The starting design was an 81-residue minibinder that laid two helices against a lipocalin from Leptospira. All structures and effects on binding described here came from prediction, and none was measured in a laboratory.

Target sequence: MENPSLPLISVSLGSYLSPSRFDAYAEKNIDWNRFLGTWIEIKRIDNPFQSGLTNVSAEYSLREDGNIRVKNQGISSNGPTTIEGIALLPDPNFGKLKVSFLYPIFFGDYLILKIDRQGYQSALIGGPESNFLWVFSREKTISQSIETEYILYAQTIGYDTNRLQKF

Starting binder sequence: MTPQEKKGEAIIAYYLKKASKEAKFIRKKDKKLTEEEKEELVKNYKKGFEKLIKILKKQNLDTSKVEKFMKEVIRLILLGE

The two are predicted to dock like this:
């Protein structure tokens, strides 16, 4: 039986994806089933892809091919907008995804830098460069102490936390 | 240059930087790609770049840098460095 999407994550493609500067700081032993679902953006460092967006959320779900479907939503000046992508999980033991919205190339690093281990209710997500950073929560709010911990950790490892904003 | 054109250039620069990094990593890691691996990579790179070009055209943005870069990346994959 041939899996229609497995060749797109083939060993040749997945094996060739480069490492990232911040890989060493990604969490290990993520329960990926618990990570799935919807995350609400509490704060981000603004970036060209999300410029002008508010009320941002990301939904992660399992595809039949074993990859993760990414559905990013927000509100632009022209109303609600949605973009879908595909995330590869090169090593399930690390909290690192490679995400593309123009599959099968143009991958961005997605690193789970911190995760609420007890309830998977909050997460700190980093990109490959210091100016890609998100604070996520399952709810529209996040504990102030948790957010402060996440921001301090991100600052310590080299992210530009001075640019972190609520949108 | 308009704000939309500046945003488009920033997005293009980001994508080209990522594609360049990945292509260089592929060639450095596996200097002797099989012909099957080369064909698969070329197919994937064409597909992804064509999607980016289509988006840029819909937004009336210049595609010439992306088109030139796509040719260079494919040459790198096929010839090796």
């Amino acid at each position: 039986m041939e899996n229609p999407s497995l060749p797109l994550i083939s060993v040749s493609l997945g094996s060739y994806l480069s490492p990232s500067r911040f890989d060493a700081y990604a969490e290990k032993n993520i329960d990926w089933n618990r990570f799935l679902g919807t995350w609400i953006e509490i704060k981000r460092i603004d970036n060209p892809f999300q410029s002008g967006l508010t009320n941002v959320s990301a939904e992660y779900s399992l595809r039949e091919d074993g990859n993760i479907r990414v559905k990013n939503q927000g509100i632009s000046s022209n109303g609600p907008t949605t973009i879908e992508g595909i995330a590869l999980l090169p090593d399930p033991n690390f909290g690192k995804l490679k995400v593309s919205f123009l599959y099968p190339i143009f991958f961005g690093d997605y690193l789970i830098l911190k995760i609420d281990r007890q309830g998977y209710q909050s997460a700190l997500i980093g990109g490959p460069e210091s100016n890609f950073l998100w604070v996520f929560s399952r709810e529209k709010t996040i504990s102030q102490s948790i957010e402060t911990e996440y921001i301090l950790y991100a600052q310590t490892i080299g992210y530009d936390t001075n640019r972190l904003q609520k949108f | 240059m308009t704000p939309q054109e500046k945003k488009g250039e920033a997005i293009i620069a980001y994508y080209l930087k990522k594609a360049s990094k990945e292509a260089k990593f592929i060639r450095k890691k596996d200097k002797k790609l099989t012909e099957e691996e080369k064909e698969e990579l070329v197919k994937n790179y064409k597909k992804g770049f064509e999607k980016l070009i289509k988006i840029l055209k819909k937004q009336n943005l210049d595609t010439s840098k992306v088109e030139k870069f796509m040719k260079e990346v494919i040459r790198l994959i096929l010839l090796g460095e």

On binder helix 1, A10, I11, Y14 and Y15 covered the target loop bearing P48 and F49. Farther along, K17 paired with target E129, while E22 and F25 met the target's Y16–P19 stretch. Helix 2 lay against the largely hydrophobic target loop from L102 to F106. Each round placed substitutions in the incumbent, the best binder up to that point.

## Round 1

The substitutions were K29→Y + D30→T + K51→E. K29 had hydrogen-bonded to the backbone of target S15, and D30 had grazed target Y16. K51 had packed against target L102 and hydrogen-bonded to the backbone of target Y103.

Predicted affinity fell far below that of the starting design. No reliable binding pose emerged. Glutamate cannot donate lysine's hydrogen bond, which may have contributed.

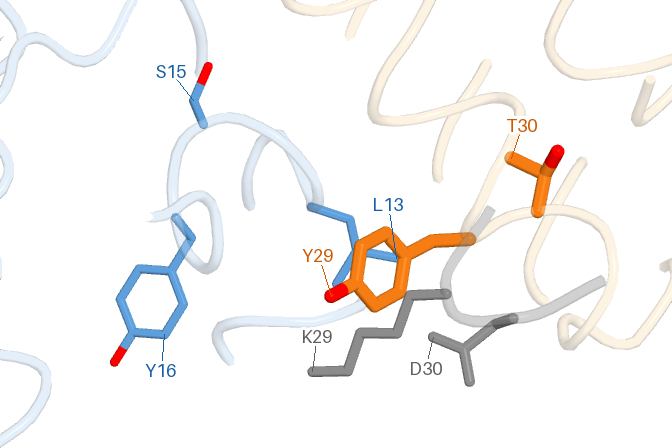
K29→Y and D30→T near target L13, S15 and Y16, with old side chains gray, new ones orange and target residues blue. Dashes in these pictures mark polar contacts in a single prediction; a bond that most other predictions lack is treated as absent in the text.

## Round 2

Next came N44→D + F49→R. N44 had rested on target P104, and binder F49 on target I105 and F106.

The pair presumably made a much poorer binder than the incumbent. D44 kept its contact, but R49 only brushed target I105, the pose shifted, and E22 lost its hydrogen bonds to target S18. A charged side chain probably suited this hydrophobic patch badly.

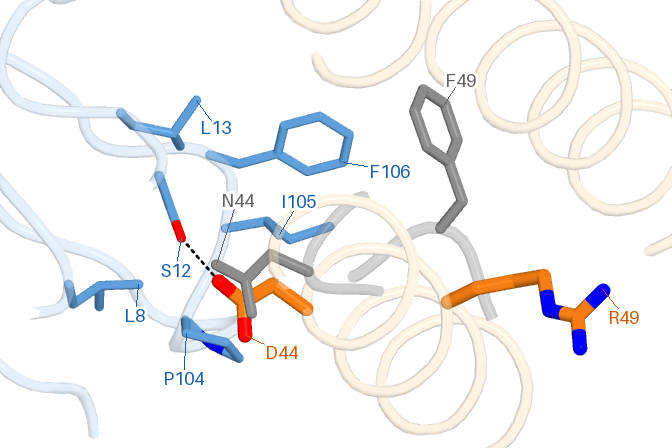
N44→D and F49→R with target P104, I105 and F106.

## Round 3

This round combined E22→D + E37→D + I55→R. E22 had packed on target L17, hydrogen-bonded to target S18 and formed a salt bridge with target K98. E37 had hydrogen-bonded to target Y16, and I55 had scarcely reached target L102.

The variant showed a predicted gain in affinity and became the incumbent. D22 retained the L17 and S18 contacts without the salt bridge, and D37 lost its hydrogen bond. R55, however, packed on target L102 and bonded to the backbone of target F101. Arginine's reach may have outweighed the losses, though its effect was not isolated.

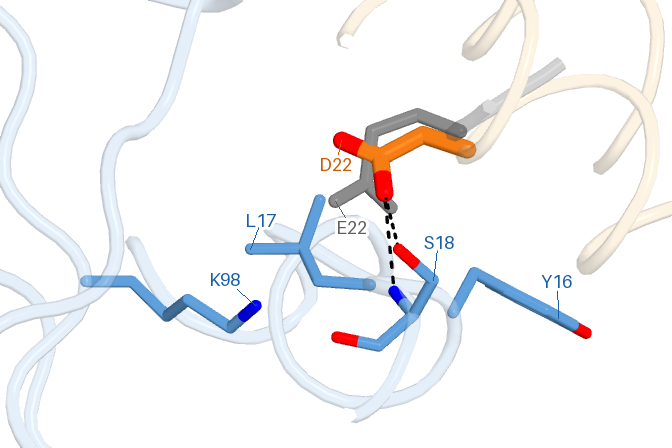
E22→D with target Y16, L17, S18 and K98.

## Round 4

In F25→V + K32→E, the first substitution removed a ring that had lain across target Y16 through P19. K32 had no stable partner.

In silico, affinity was on par with the incumbent, which was retained. The binder shifted, bringing V25 onto target L13 and G14 and K18 onto target F106. These new contacts may have compensated for the missing ring.

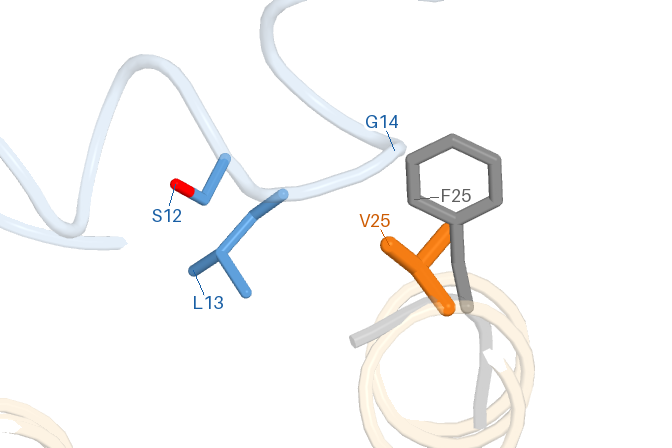
F25→V with target S12, L13 and G14, the old binder overlaid on the new pose.

## Round 5

F25→V returned in F25→V + E39→K + Y45→N. Besides the same ring, this replaced Y45, which had packed on target I105, and E39, which had no lasting contact.

The predicted result was a steep decline from the incumbent, with no dependable pose. Since valine had been tolerated before, the other substitutions or the combination were probably responsible.

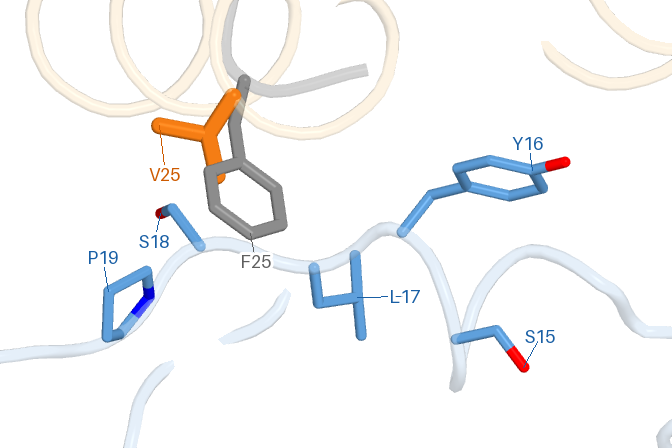
F25→V overlaid on the earlier pose, with target S15 through P19.

## Round 6

The next variant carried K21→E + N44→D + F69→A. K21 had touched target S18 and N44 target P104, while F69, on helix 3, had no steady target contact.

These substitutions presumably made a binder superior to the incumbent, and all three were carried forward. D44 still lay on target P104, and neither E21 nor A69 held a partner, so the contacts did not explain the gain. The tolerance of D44 did point to R49 as the likelier problem in round 2.

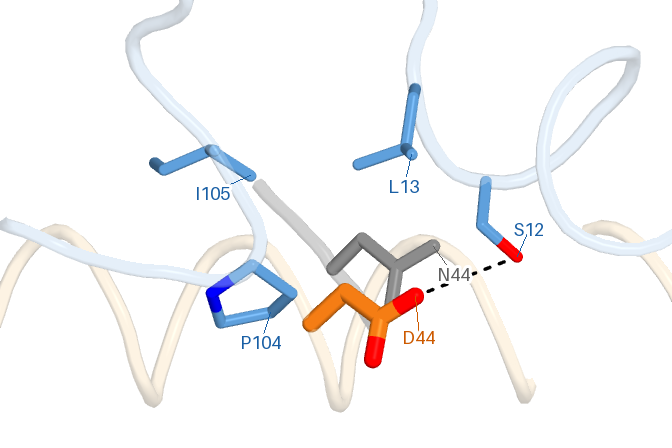
N44→D with target S12, L13, P104 and I105.

## Round 7

This round tested K7→A + D22→Q + E40→F. K7 had packed on target P48 and S51. In the current pose, D22 had hydrogen-bonded to the backbone of target S15, and E40 had grazed target L8.

Compared with the incumbent, the variant showed a large predicted loss of affinity. It had no convincing pose. Shortening residue 7 and lengthening residue 22 could have disturbed both ends of helix 1's contact surface.

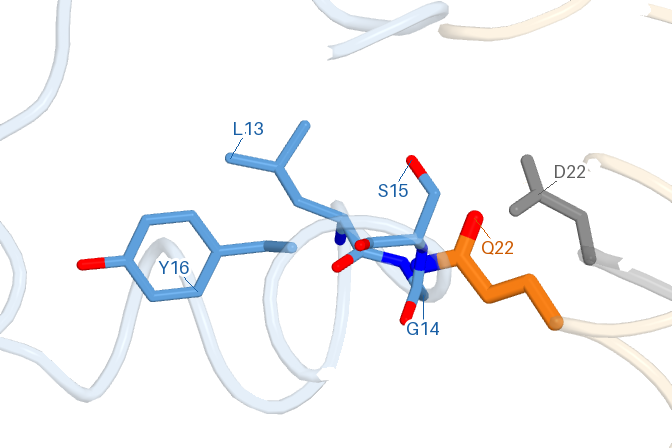
D22→Q overlaid on the earlier pose, with target L13 through Y16.

## Round 8

K7→F + Y14→L + K51→I replaced three contact residues. K7 had touched target P48 and S51, Y14 target F49, and K51 target L102 and the Y103 backbone.

Computed affinity dropped far below the incumbent's, and the binder could not be placed reliably. Losing an aromatic contact and a hydrogen bond together was a plausible cause.

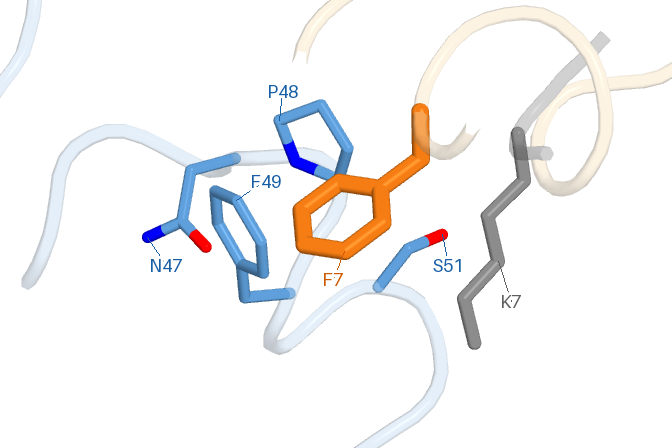
K7→F overlaid on the earlier pose, with target N47, P48, F49 and S51.

## Round 9

Helix 2 received Y45→I + F49→W + R55→Q. Y45 had packed on target I105, binder F49 on target I105 and F106, and R55 had engaged target F101 and L102.

The prediction was a decline in affinity from the incumbent. I45 touched target L13 and I105, but W49 kept only F106, and Q55 lost the backbone bond and barely reached L102. The grip on this target loop had probably loosened.

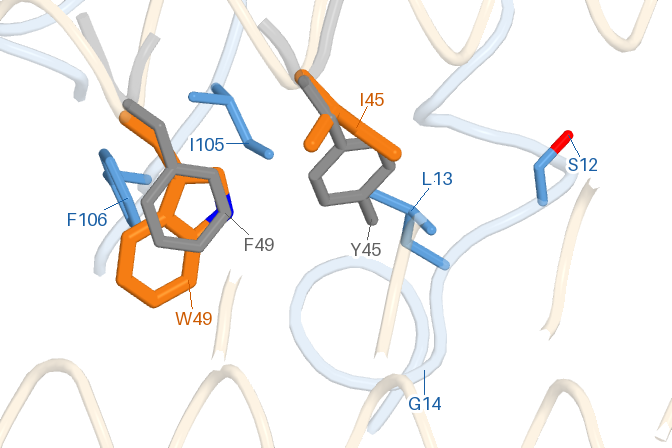
Y45→I and F49→W with target L13, I105 and F106.

## Round 10

K7→Y + A10→W placed aromatic rings at two positions that had touched target P48, with K7 also touching target S51.

In terms of binding, the variant was presumably on par with the incumbent, and it was not adopted. Y7 preserved both contacts and W10 added target F49, while the pose shifted. This edge apparently accepted bulk without rewarding it.

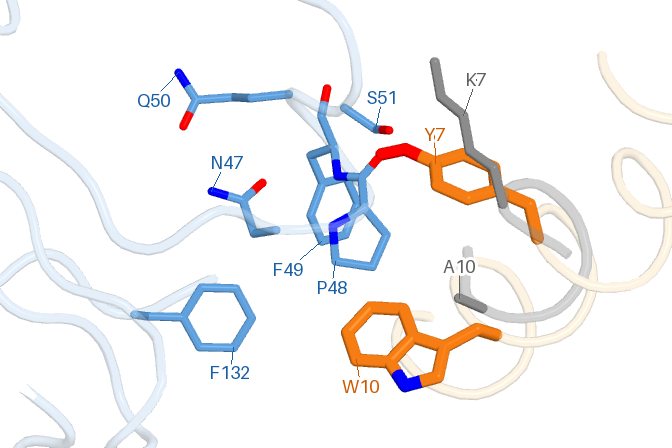
K7→Y and A10→W with target P48, F49 and S51.

## Round 11

The substitutions were Y15→S + F25→Y + G48→D. Y15 had bridged target F49, L102 and F106, and F25 had lain on target G14 and L17. G48 had skimmed target L102 and P104 through F106.

Relative to the incumbent, the variant suffered a severe modelled loss of affinity and found no trustworthy pose. Serine could not span tyrosine's partners, and aspartate probably forced a charge into a tight hydrophobic space.

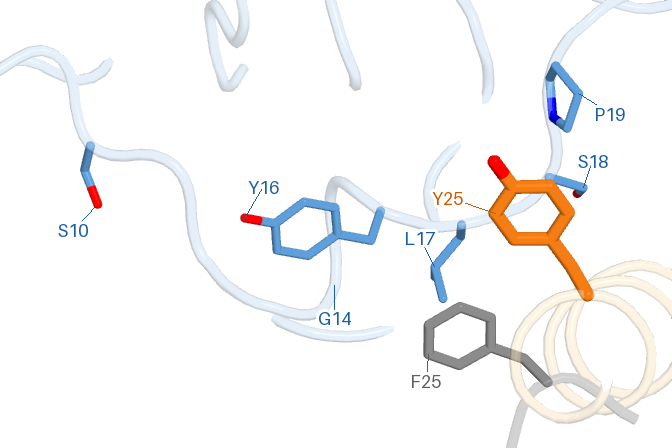
F25→Y with target G14 and Y16 through P19.

## Round 12

K47→P + K51→N changed two lysines on helix 2. K47 had packed on target P104, and K51 had held target L102 and Y103.

In silico, affinity declined sharply from the incumbent. Neither new residue kept a steady contact, and binder L52 lost target L102. Proline may have distorted the helix, and asparagine was probably too short to replace lysine.

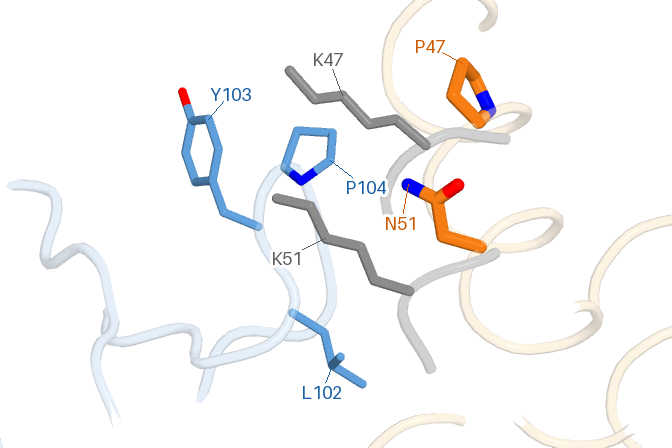
K47→P and K51→N with target L102, Y103 and P104.

## Round 13

In K7→R + Y45→N, the outgoing lysine had touched target P48 and S51, and the tyrosine target I105.

Predicted affinity improved, making this variant the incumbent. R7 packed on target S51 alone, and N45 still met target I105. With no new partners, the reason for the gain was unclear, but position 45 evidently did not need a ring.

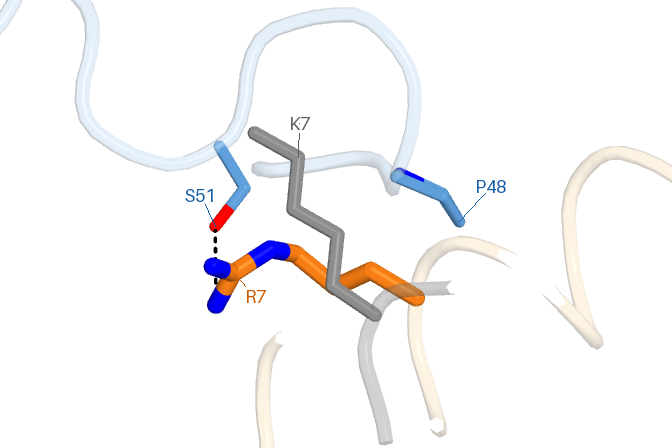
K7→R with target P48 and S51.

## Round 14

This round introduced K17→R + L76→A. K17 had formed a salt bridge with target E129, whereas L76, on helix 3, had no regular target contact.

The pair presumably left the binder inferior to the incumbent. R17 kept the salt bridge, so the contacts offered little explanation. A76 may have weakened the binder's own packing.

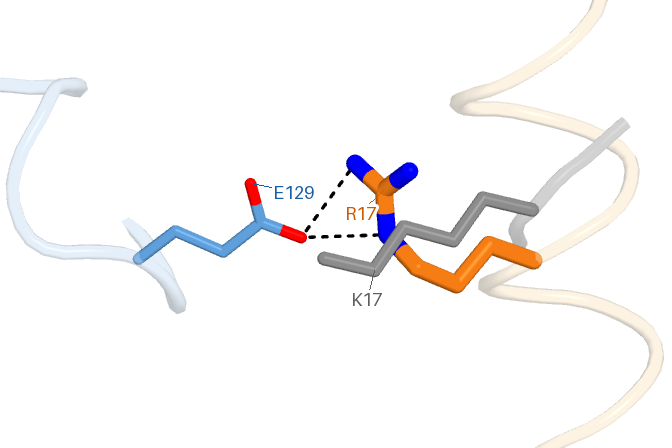
K17→R with target E129.

## Round 15

Next was I11→M + N45→S + K51→G. I11 had packed on target P48 and F49, N45 on target I105, and K51 had engaged target L102 and Y103.

Against the incumbent, the variant showed a large computed loss of affinity. M11 kept only target F49, S45 made glancing contacts, and G51 held nothing. K47 also left target P104, suggesting that helix 2 had slackened against the loop.

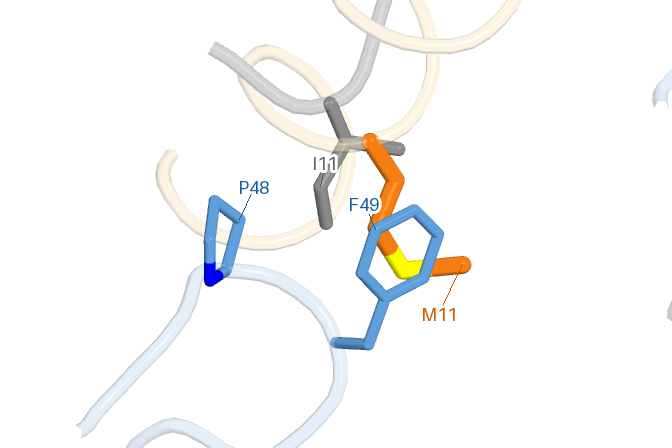
I11→M with target P48 and F49.

## Round 16

The variant carried E21→S + D22→M + G48→F. E21 had brushed target S18, D22 had packed on target L17 and hydrogen-bonded to S18, and G48 had sat beside the target's L102–F106 loop.

Modelled affinity was far below the incumbent's, and no credible pose was found. Methionine could not reproduce aspartate's hydrogen bonds, and phenylalanine probably crowded the loop.

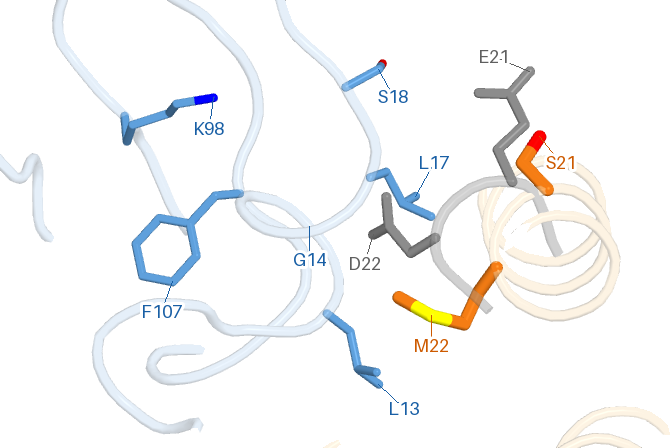
E21→S and D22→M with target L17, S18 and K98.

## Round 17

The substitutions were K17→L + E21→K + F49→Y. K17 had paired with target E129, E21 had grazed target S18, and binder F49 had packed on target I105 and F106.

The prediction was a large decline in affinity from the incumbent. L17 lost the salt bridge, while K21 and Y49 kept their predecessors' contacts. The missing charge pair was the most visible cause, although the added hydroxyl or the reversal at position 21 could have contributed.

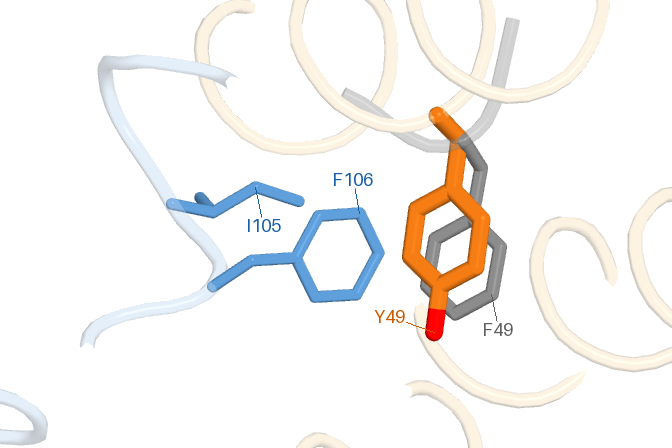
F49→Y with target I105 and F106.

## The resulting design

The best design came from round 13 and carried K7→R + K21→E + E22→D + E37→D + N44→D + Y45→N + I55→R + F69→A. It was predicted to bind far better than the starting design, with a confidently modelled interface.

Final binder sequence: MTPQEKRGEAIIAYYLKKASEDAKFIRKKDKKLTEEDKEELVKDNKKGFEKLIKRLKKQNLDTSKVEKAMKEVIRLILLGE

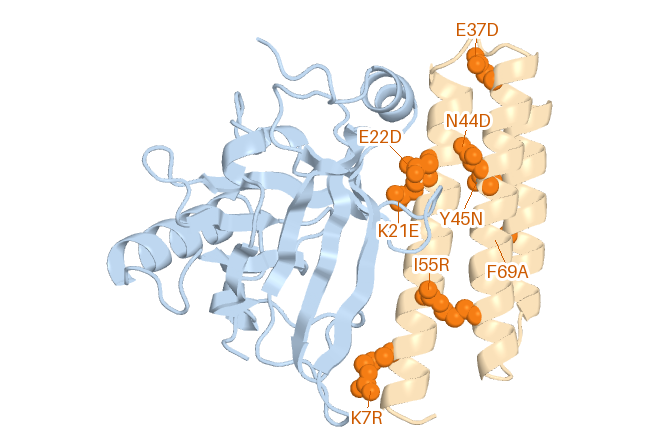
The final complex, with the target pale blue, the binder pale orange and side chains that differ from the start as orange spheres.

## What the target wants

The predictions favored hydrophobic cover for two target loops: binder I11, Y14 and Y15 around target P48 and F49, and binder Y15, F49 and L52 against target L102 through F106. Long basic side chains suited the rim, with K51 and R55 lying on target L102 and K17 pairing with target E129. A short hydrogen-bond acceptor, D22, suited target S18. Positions 7, 10, 25 and 45 were more permissive, depending on the accompanying changes.

Every variant that replaced binder K17, F49, G48 or K51, or lengthened D22, was predicted to bind worse. Because substitutions always came in groups, these remain inferences. They favor keeping phenylalanine at 49 and glycine at 48, preserving the polar anchors, and avoiding proline in helix 2 or charge against the middle of the target's hydrophobic loop.